# An antibody against a YodC family protein

## The target surface

The surface considered here is a mixed patch on a YodC family protein from *Pseudomonas*: strands and adjoining loops that bring oily and aromatic side chains together with charged and polar ones. The binder is an antibody Fv, a heavy and a light variable domain. Every structure and every change in binding described below comes from computer prediction; none has been tested at the bench.

Target sequence: MRNILKGDVVRLKSGGPLMTVGNLKDQRAVLGFSASTFAFCQWFENEQLMERWFDSAALQPADHDTQETPRL

Starting Fv, heavy then light: VH: EVQLVQSGAEVKKPGDSLKISCKGSGYTFEFSFVGWVRQKPGKGLEWMGIIYVVLSTIRYSPSSLGQVSISVDKSISTAYLQWSSLKASDTAMYYCARVPSFIDDDGELPLLEYWGQGTLVTVSS VL: QSVLTQPPSVSAAPGQKVTISCSGSNSNIGASDVSWYQQLPETAPKLLIYEDKKRSSGIPDRFSGSKSGTSATLGITGLQTGDEADYYCGTRDSKSNNKVFGTGTKVTVL

Predicted complex (target, then binder):
């Protein structure tokens, strides 16, 4: 699986807008919460800049999608 | 400077509802966990549970599950502990504590390094 | 639920050394890092030691921690009247992933 990096264009695996990764932070395992990497994602919605941290496990690279992910 | 400031002491009766607060400042509240610890009069520290602020996901200790609700309001950097119906056995000092979620450049951060000042809840007839 | 046992109290004269034991099991102290907390009268707990033996910021080196098997120990040398407090060990229970604390030890300076 490809690592997500600063500057990558991504989207949620469930769909939604393309987003740019502005930063990455590693979360450690804590009291039953598994370790993960979070991505600070930026996108526009109705001409407003939106920004949010997402668990990188919920993201997929858009560059990968432009290579046509196999579908049924 | 990292600070956790809790709401003031409460005197309540059995059956009352209550929501106490813990406001974090001096750090990015969203990138942390908030843990809750109670201390009954004359007794030791007891873990109640933890909320992962980013996802608002909660893990309760067995003694707290179904007895109290943990929540967060990210917009004001505040975590909450809430009872729908207090019992006399809920009389205790309640502490919040920061649990860092991210590894910084110097390695792992200590768990429970920063504590709130405590909120005394007294439940009596 | 709490399974970490500490002596109820220890005491010594100023300048002396005290040690506080913390007994647990393979699922907690045996599997996870130990921390130690000082609670001065009428105050919130303060982290002294984390990761078994590392001192928290600002903690003098007369406080030390160690772990062997399923037991941990806090040592305080050069005992001062300002060290009169309750002391708690803490760790993670690897089965439940909950934080667990010791029963607490009151340190008295004679």
């Amino acid at each position: 699986m490809r690592n997500i990096l600063k500057g990558d264009v991504v989207r949620l695996k469930s769909g939604g807008p393309l987003m740019t990764v502005g930063n990455l932070k590693d979360q450690r395992a804590v009291l039953g919460f598994s370790a993960s990497t979070f991505a600070f994602c930026q996108w526009f919605e109705n001409e407003q800049l939106m920004e949010r941290w997402f668990d990188s496990a919920a993201l997929q690279p858009a560059d990968h999608d432009t290579q046509e992910t196999p579908r049924l | 400077e990292v600070q956790l400031v809790q709401s003031g002491a409460e005197v309540k009766k059995p059956g009352d509802s209550l929501k106490i607060s813990c406001k974090g400042s001096g750090y990015t509240f969203e990138f942390s966990f908030v843990g809750w610890v109670r201390q009954k009069p004359g007794k030791g520290l007891e873990w109640m549970g933890i909320i992962y602020v980013v996802l608002s996901t909660i893990r309760y200790s067995p003694s707290s599950l179904g007895q109290v609700s943990i929540s967060v309001d990210k917009s004001i950097s505040t975590a909450y502990l809430q009872w729908s119906s207090l019992k006399a056995s809920d009389t205790a000092m309640y502490y919040c504590a920061r649990v860092p979620s991210f590894i910084d450049d110097d390695g792992e951060l200590p768990l429970l390094e920063y504590w709130g000042q405590g909120t005394l809840v007294t439940v009596s007839s | 639920q709490s399974v970490l046992t500490q002596p109820p109290s220890v005491s010594a004269a100023p300048g002396q050394k005290v040690t506080i034991s913390c007994s647990g099991s393979n699922s907690n102290i045996g599997a996870s890092d130990v921390s130690w907390y000082q609670q001065l009268p009428e105050t919130a707990p303060k982290l002294l030691i984390y990761e078994d033996k590392k001192r928290s910021s600002g903690i003098p080196d007369r406080f030390s921690g160690s772990k062997s098997g399923t037991s941990a120990t806090l040592g305080i040398t050069g005992l001062q009247t300002g060290d009169e407090a309750d002391y708690y060990c803490g760790t993670r229970d690897s089965k439940s992933n909950n934080k667990v604390f010791g029963t607490g030890t009151k340190v008295t300076v004679l």

Residues are numbered sequentially along each chain. On the target, Lys25, Asp26, Gln27, Phe38 and Trp53 lie in strands, while Arg28, Val30, Leu31, Gly32 and Phe33 lie in loops. The prediction does not settle on a placement for the starting Fv, so its contacts cannot be described. It serves as the first parent sequence.

## CDR-H1 and the loops around it

Trial 1 combines heavy Phe31Trp in CDR-H1, heavy Leu109Tyr in CDR-H3 and light Lys99Arg in CDR-L3. The set ranks worse than the parent sequence, which stays in place. Neither version is placed reliably, so no contact explains the result. The edits enlarge one aromatic side chain, exchange an aliphatic one for a ring and preserve a positive charge.

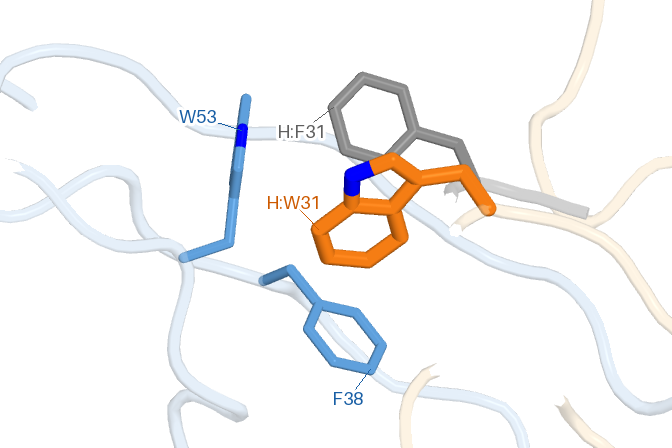
Heavy Phe31Trp, with the old side chain in gray, the new one in orange and target residues Phe38 and Trp53 in blue. In every panel, a dashed line is a polar contact in that particular model; the text counts only contacts that most of the models share.

Trial 2 joins heavy Phe33Val in CDR-H1, heavy Arg59Met in CDR-H2 and heavy Pro100Val in CDR-H3. It is expected to hurt binding, and the parent sequence is kept. The edits remove an aromatic ring and a positive charge, either of which might matter, but without a dependable pose the cause stays open.

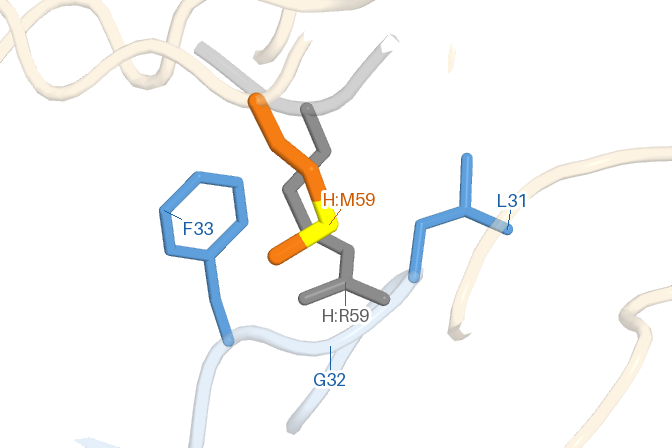
Heavy Arg59Met near target residues Leu31, Gly32 and Phe33.

In trial 3, heavy Arg59Asn in CDR-H2 is paired with heavy Ile103Asp in CDR-H3. The pair comes out level with the parent sequence in the prediction and is not carried forward. Asparagine gives up arginine's charge, and aspartate puts a negative charge where an oily side chain was. With no settled pose, the tie says little about either position.

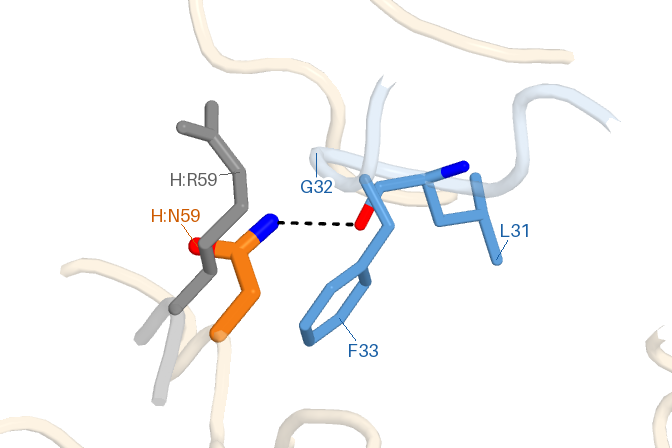
Heavy Arg59Asn near target residues Leu31, Gly32 and Phe33.

Trial 4 brings together heavy Phe31Leu in CDR-H1 with heavy Ile50Lys and heavy Thr57Ser in CDR-H2. This version underperforms in silico, so the parent sequence stands. Leucine is oily but has no ring, lysine adds a charge, and serine is a smaller relative of threonine. The model offers no contacts with which to choose among them.

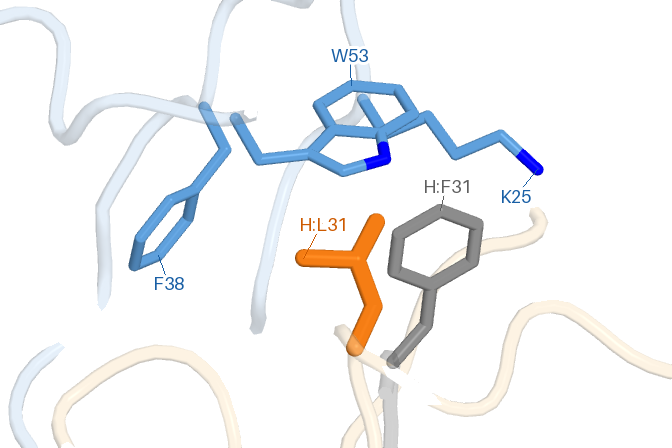
Heavy Phe31Leu near target residues Lys25, Phe38 and Trp53.

Trial 5 changes two CDR-H1 residues of the heavy chain, Phe31Glu and Phe33Arg. The double edit comes out behind, and the parent sequence remains. Two aromatic side chains become charged ones of opposite sign, a loss of oily surface that may be costly, though again no reliable pose shows it.

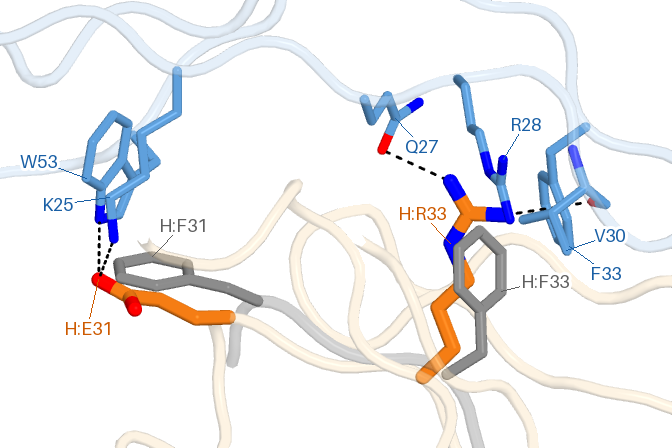
Heavy Phe33Arg and Phe31Glu near target residues Lys25, Gln27, Arg28, Val30, Phe33 and Trp53.

## CDR-H2 beside the strands

Trial 6 pairs heavy Val54Leu in CDR-H2 with heavy Ser101Gln in CDR-H3. It ranks better and becomes the parent sequence. The Fv now has a describable pose: heavy Leu54 rests against target Phe38, and heavy Gln101 both hydrogen-bonds to and packs against target Gln27. The larger oily side chain and the longer polar one plausibly suit these neighbors, but the trial does not separate their effects.

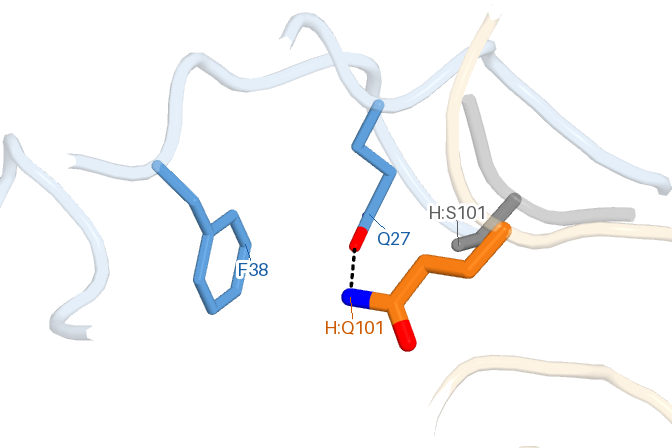
Heavy Ser101Gln near target residues Gln27 and Phe38.

Trial 7 makes three edits: heavy Glu30Asp in CDR-H1, heavy Tyr52Gln in CDR-H2 and light Asn98Val in CDR-L3. The combination outperforms the parent sequence by a wide margin in silico and replaces it. Yet the edited positions barely change their contacts. Heavy residue 52 hydrogen-bonds to target Gln27 and packs on Phe33 before and after, heavy residue 30 has no steady contact, and light residue 98 only grazes Leu31. The gains lie elsewhere: heavy Phe31 reaches Lys25, Leu54 adds Trp53, and Leu55 meets Phe38, while light Asn97 leaves Leu31. A small shift in the pose may be responsible; no single edit can be credited.

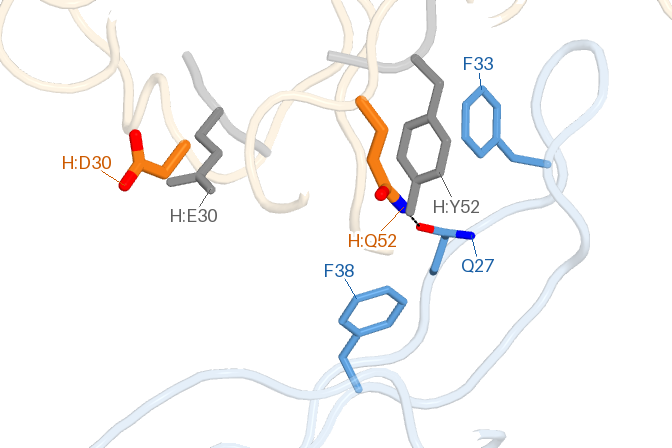
Heavy Tyr52Gln and Glu30Asp near target residues Gln27, Phe33 and Phe38.

Trial 8 consists of heavy Phe31Pro in CDR-H1, heavy Gln52Phe in CDR-H2 and heavy Leu109Glu in CDR-H3. It ranks far worse, and the parent sequence is retained. There, Phe31 packs on target Lys25 and Trp53, Gln52 hydrogen-bonds to Gln27, and the backbone of Leu109 hydrogen-bonds to Arg28. The new version has no dependable pose. Losing a ring at 31 and a polar side chain at 52 may both contribute, but the edits are not isolated.

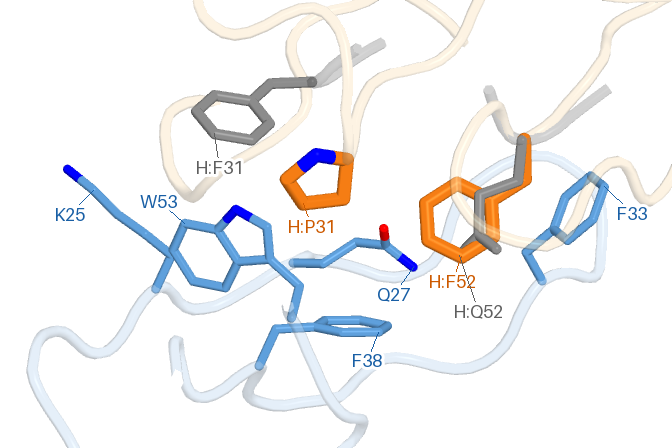
Heavy Gln52Phe and Phe31Pro near target residues Lys25, Gln27, Phe33, Phe38 and Trp53.

Trial 9 introduces heavy Leu54Pro and heavy Thr57Leu in CDR-H2, with light Asn97Phe in CDR-L3. A steep drop in predicted rank follows, and the parent sequence carries on. In it, Leu54 packs on target Phe38 and Trp53, Thr57 on Phe33, and light Asn97 on Gly32. None of these contacts can be traced afterward. Proline's smaller oily surface and phenylalanine's bulk are possible reasons, not separable ones.

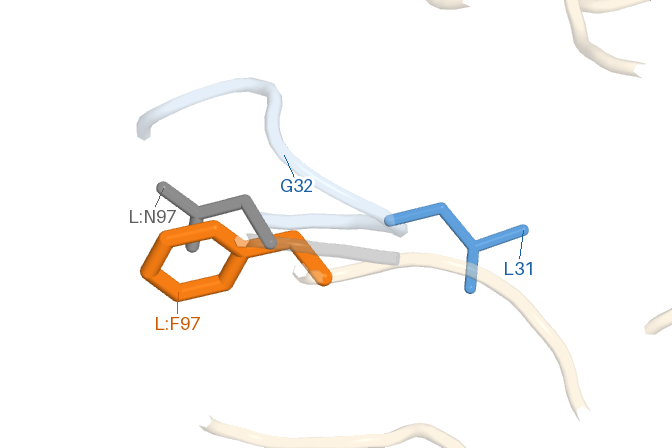
Light Asn97Phe near target residues Leu31 and Gly32.

## CDR-H3 along the target strand

Trial 10 couples two heavy CDR-H3 edits, Gln101Asp and Phe102Leu. The pair is expected to hurt badly, leaving the parent sequence unchanged. Asp101 keeps the hydrogen bond to target Gln27 but loses the backbone pairing with Arg28. At 102, phenylalanine packs on Lys25, Asp26, Gln27 and Phe38; leucine, smaller and without a ring, keeps only Lys25. Contacts from heavy Val99 to Val30, heavy Ile103 to Asp26 and light Lys99 to Leu31 also disappear.

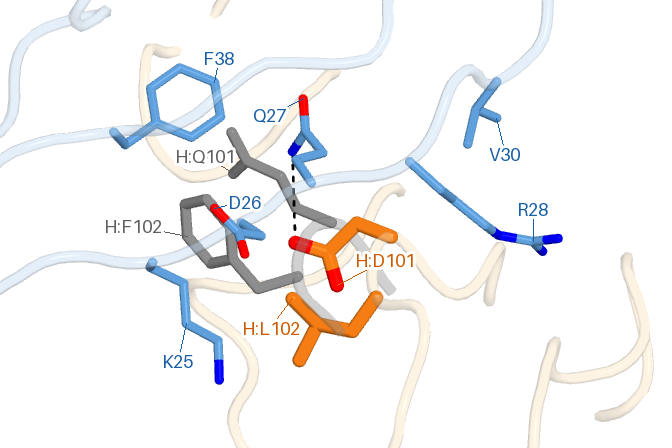
Heavy Gln101Asp and Phe102Leu near target residues Lys25, Asp26, Gln27, Arg28, Val30 and Phe38.

Trial 11 sets heavy Phe102Leu beside light Asn97Asp in CDR-L3. It falls far behind in the prediction, so the parent sequence holds. Leu102 now merely brushes target Asp26. Light Asp97 still packs on Gly32 and gains a backbone pairing with it, while heavy Val99 and Ile103 again lose Val30 and Asp26. Leucine's smaller surface is a likely factor, though the light-chain edit could also contribute.

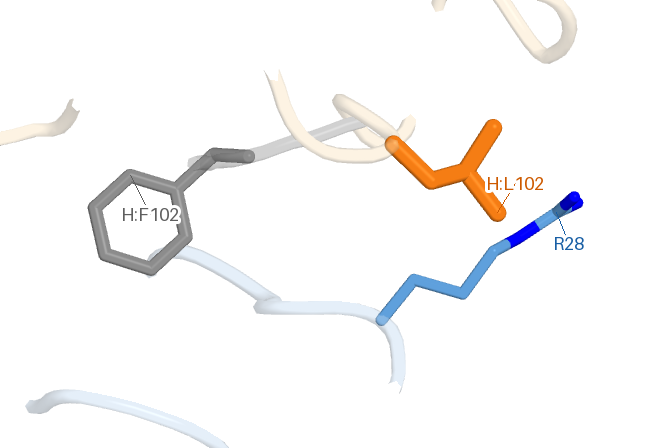
Heavy Phe102Leu near target Arg28, with the old binder laid onto the new pose.

Trial 12 gathers heavy Ile103Tyr and heavy Leu109Tyr in CDR-H3 with light Val98Ala in CDR-L3. In silico it matches the parent sequence, which is kept. Tyr103 retains the backbone pairing with target Asp26 and extends its packing from Arg28 to Asp26 and Gln27, as a larger side chain might. Tyr109 loses the backbone hydrogen bond to Arg28, and light residue 98 still only skims Leu31. Gain and loss may offset each other.

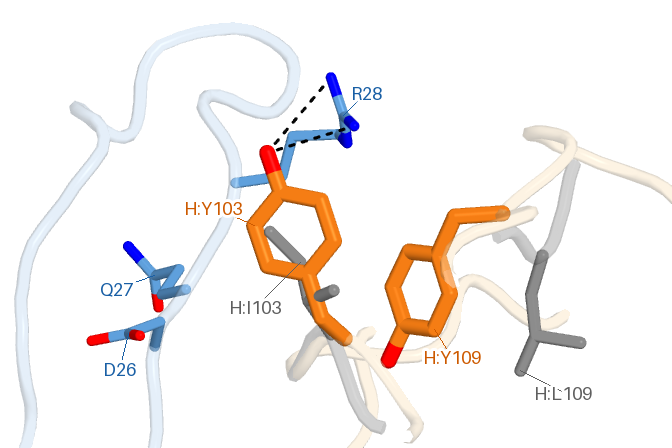
Heavy Ile103Tyr and Leu109Tyr near target residues Asp26, Gln27 and Arg28.

Trial 13 unites heavy Arg59His in CDR-H2 with heavy Phe102Tyr in CDR-H3. It ranks far worse, and the parent sequence survives. Tyr102 keeps its ring and its contacts with target Lys25, Asp26 and Gln27, but not Phe38; its added polar group may fit poorly there. His59 packs on Gly32 and Phe33 without arginine's hydrogen bond to the Gly32 backbone. Ile103 loses its pairing with Asp26.

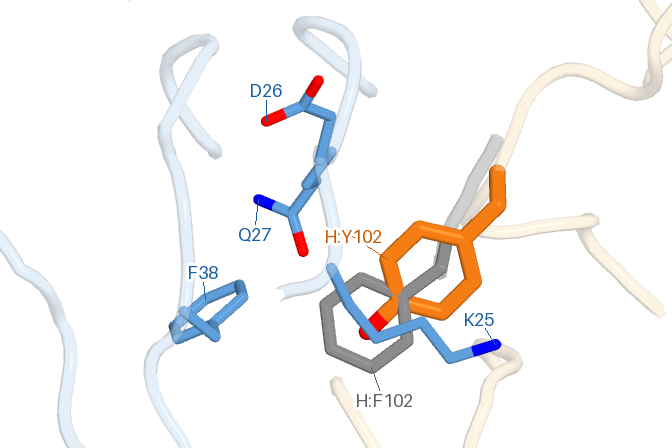
Heavy Phe102Tyr near target residues Lys25, Asp26, Gln27 and Phe38.

## Between the heavy-chain loops

Trial 14 places heavy Phe33Leu in CDR-H1 alongside heavy Leu109Ser in CDR-H3. The prediction shows no real difference, and the parent sequence is not replaced. Leu33 keeps target Val30 and Phe33 but drops Gln27, so an oily side chain may suffice here without a ring. Ser109 preserves the backbone hydrogen bond to Arg28, and heavy Leu111 gains Val30.

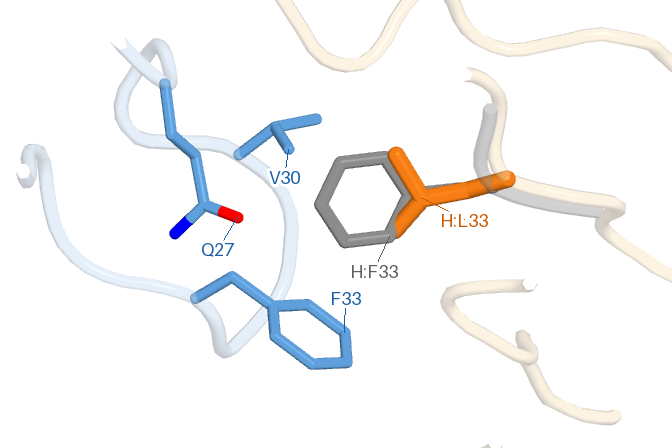
Heavy Phe33Leu near target residues Gln27, Val30 and Phe33.

Trial 15 combines heavy Gln52Arg in CDR-H2 and heavy Gln101Met in CDR-H3. It performs on a par with the parent sequence, which again stays. Arg52, also polar, maintains the hydrogen bond to target Gln27 and the packing on Phe33. Met101 gives up its side chain's hydrogen bond but adds packing on Phe38 and keeps the backbone pairing with Arg28. Heavy Phe31 loses Lys25.

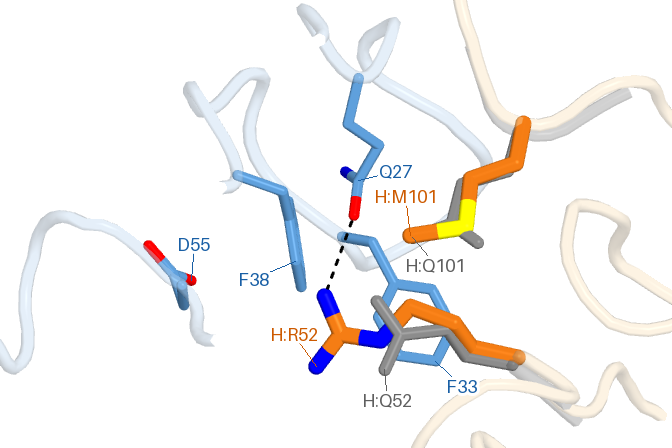
Heavy Gln101Met and Gln52Arg near target residues Gln27, Phe33, Phe38 and Asp55.

## The resulting complex

The best design overall is the one from trial 7. It differs from the starting Fv by heavy Glu30Asp, Tyr52Gln, Val54Leu and Ser101Gln and light Asn98Val, and is predicted to be far better, with a confidently modelled interface.

Best Fv, heavy then light: VH: EVQLVQSGAEVKKPGDSLKISCKGSGYTFDFSFVGWVRQKPGKGLEWMGIIQVLLSTIRYSPSSLGQVSISVDKSISTAYLQWSSLKASDTAMYYCARVPQFIDDDGELPLLEYWGQGTLVTVSS VL: QSVLTQPPSVSAAPGQKVTISCSGSNSNIGASDVSWYQQLPETAPKLLIYEDKKRSSGIPDRFSGSKSGTSATLGITGLQTGDEADYYCGTRDSKSNVKVFGTGTKVTVL

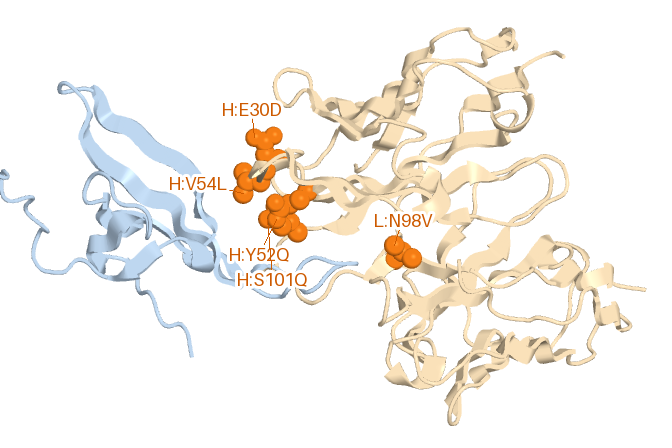
The whole complex, with the target in pale blue, the binder in pale orange and the side chains that differ from the start as orange spheres.

## What this target wants from a binder

The predictions favor a heavy chain that carries most of the interface. The clearest position is 102, where phenylalanine spans target Lys25, Asp26, Gln27 and Phe38. Leucine, tried twice, and tyrosine all fall far behind and lose Phe38, although each arrived with another edit.

Around it, the predictions favor oily side chains facing the target's aromatic residues: phenylalanine at heavy 31 and leucine at 54. Every replacement tried at 31 sits in a losing set, as does proline at 54, so these preferences are likely but not isolated. Heavy 33 appears to accept leucine as well as phenylalanine.

Polar reach toward target Gln27 is favored at heavy 52, where glutamine and arginine perform alike. Position 101 accepts glutamine or methionine, both of which keep the backbone pairing with Arg28; aspartate loses it in a losing pair. Arginine at 59 is a reasonable choice for its hydrogen bond to the Gly32 backbone, though the evidence is mixed.

Heavy 103 and 109 and light 98 tolerate some change. Bulk at light 97, beside Gly32, is best avoided until tested alone.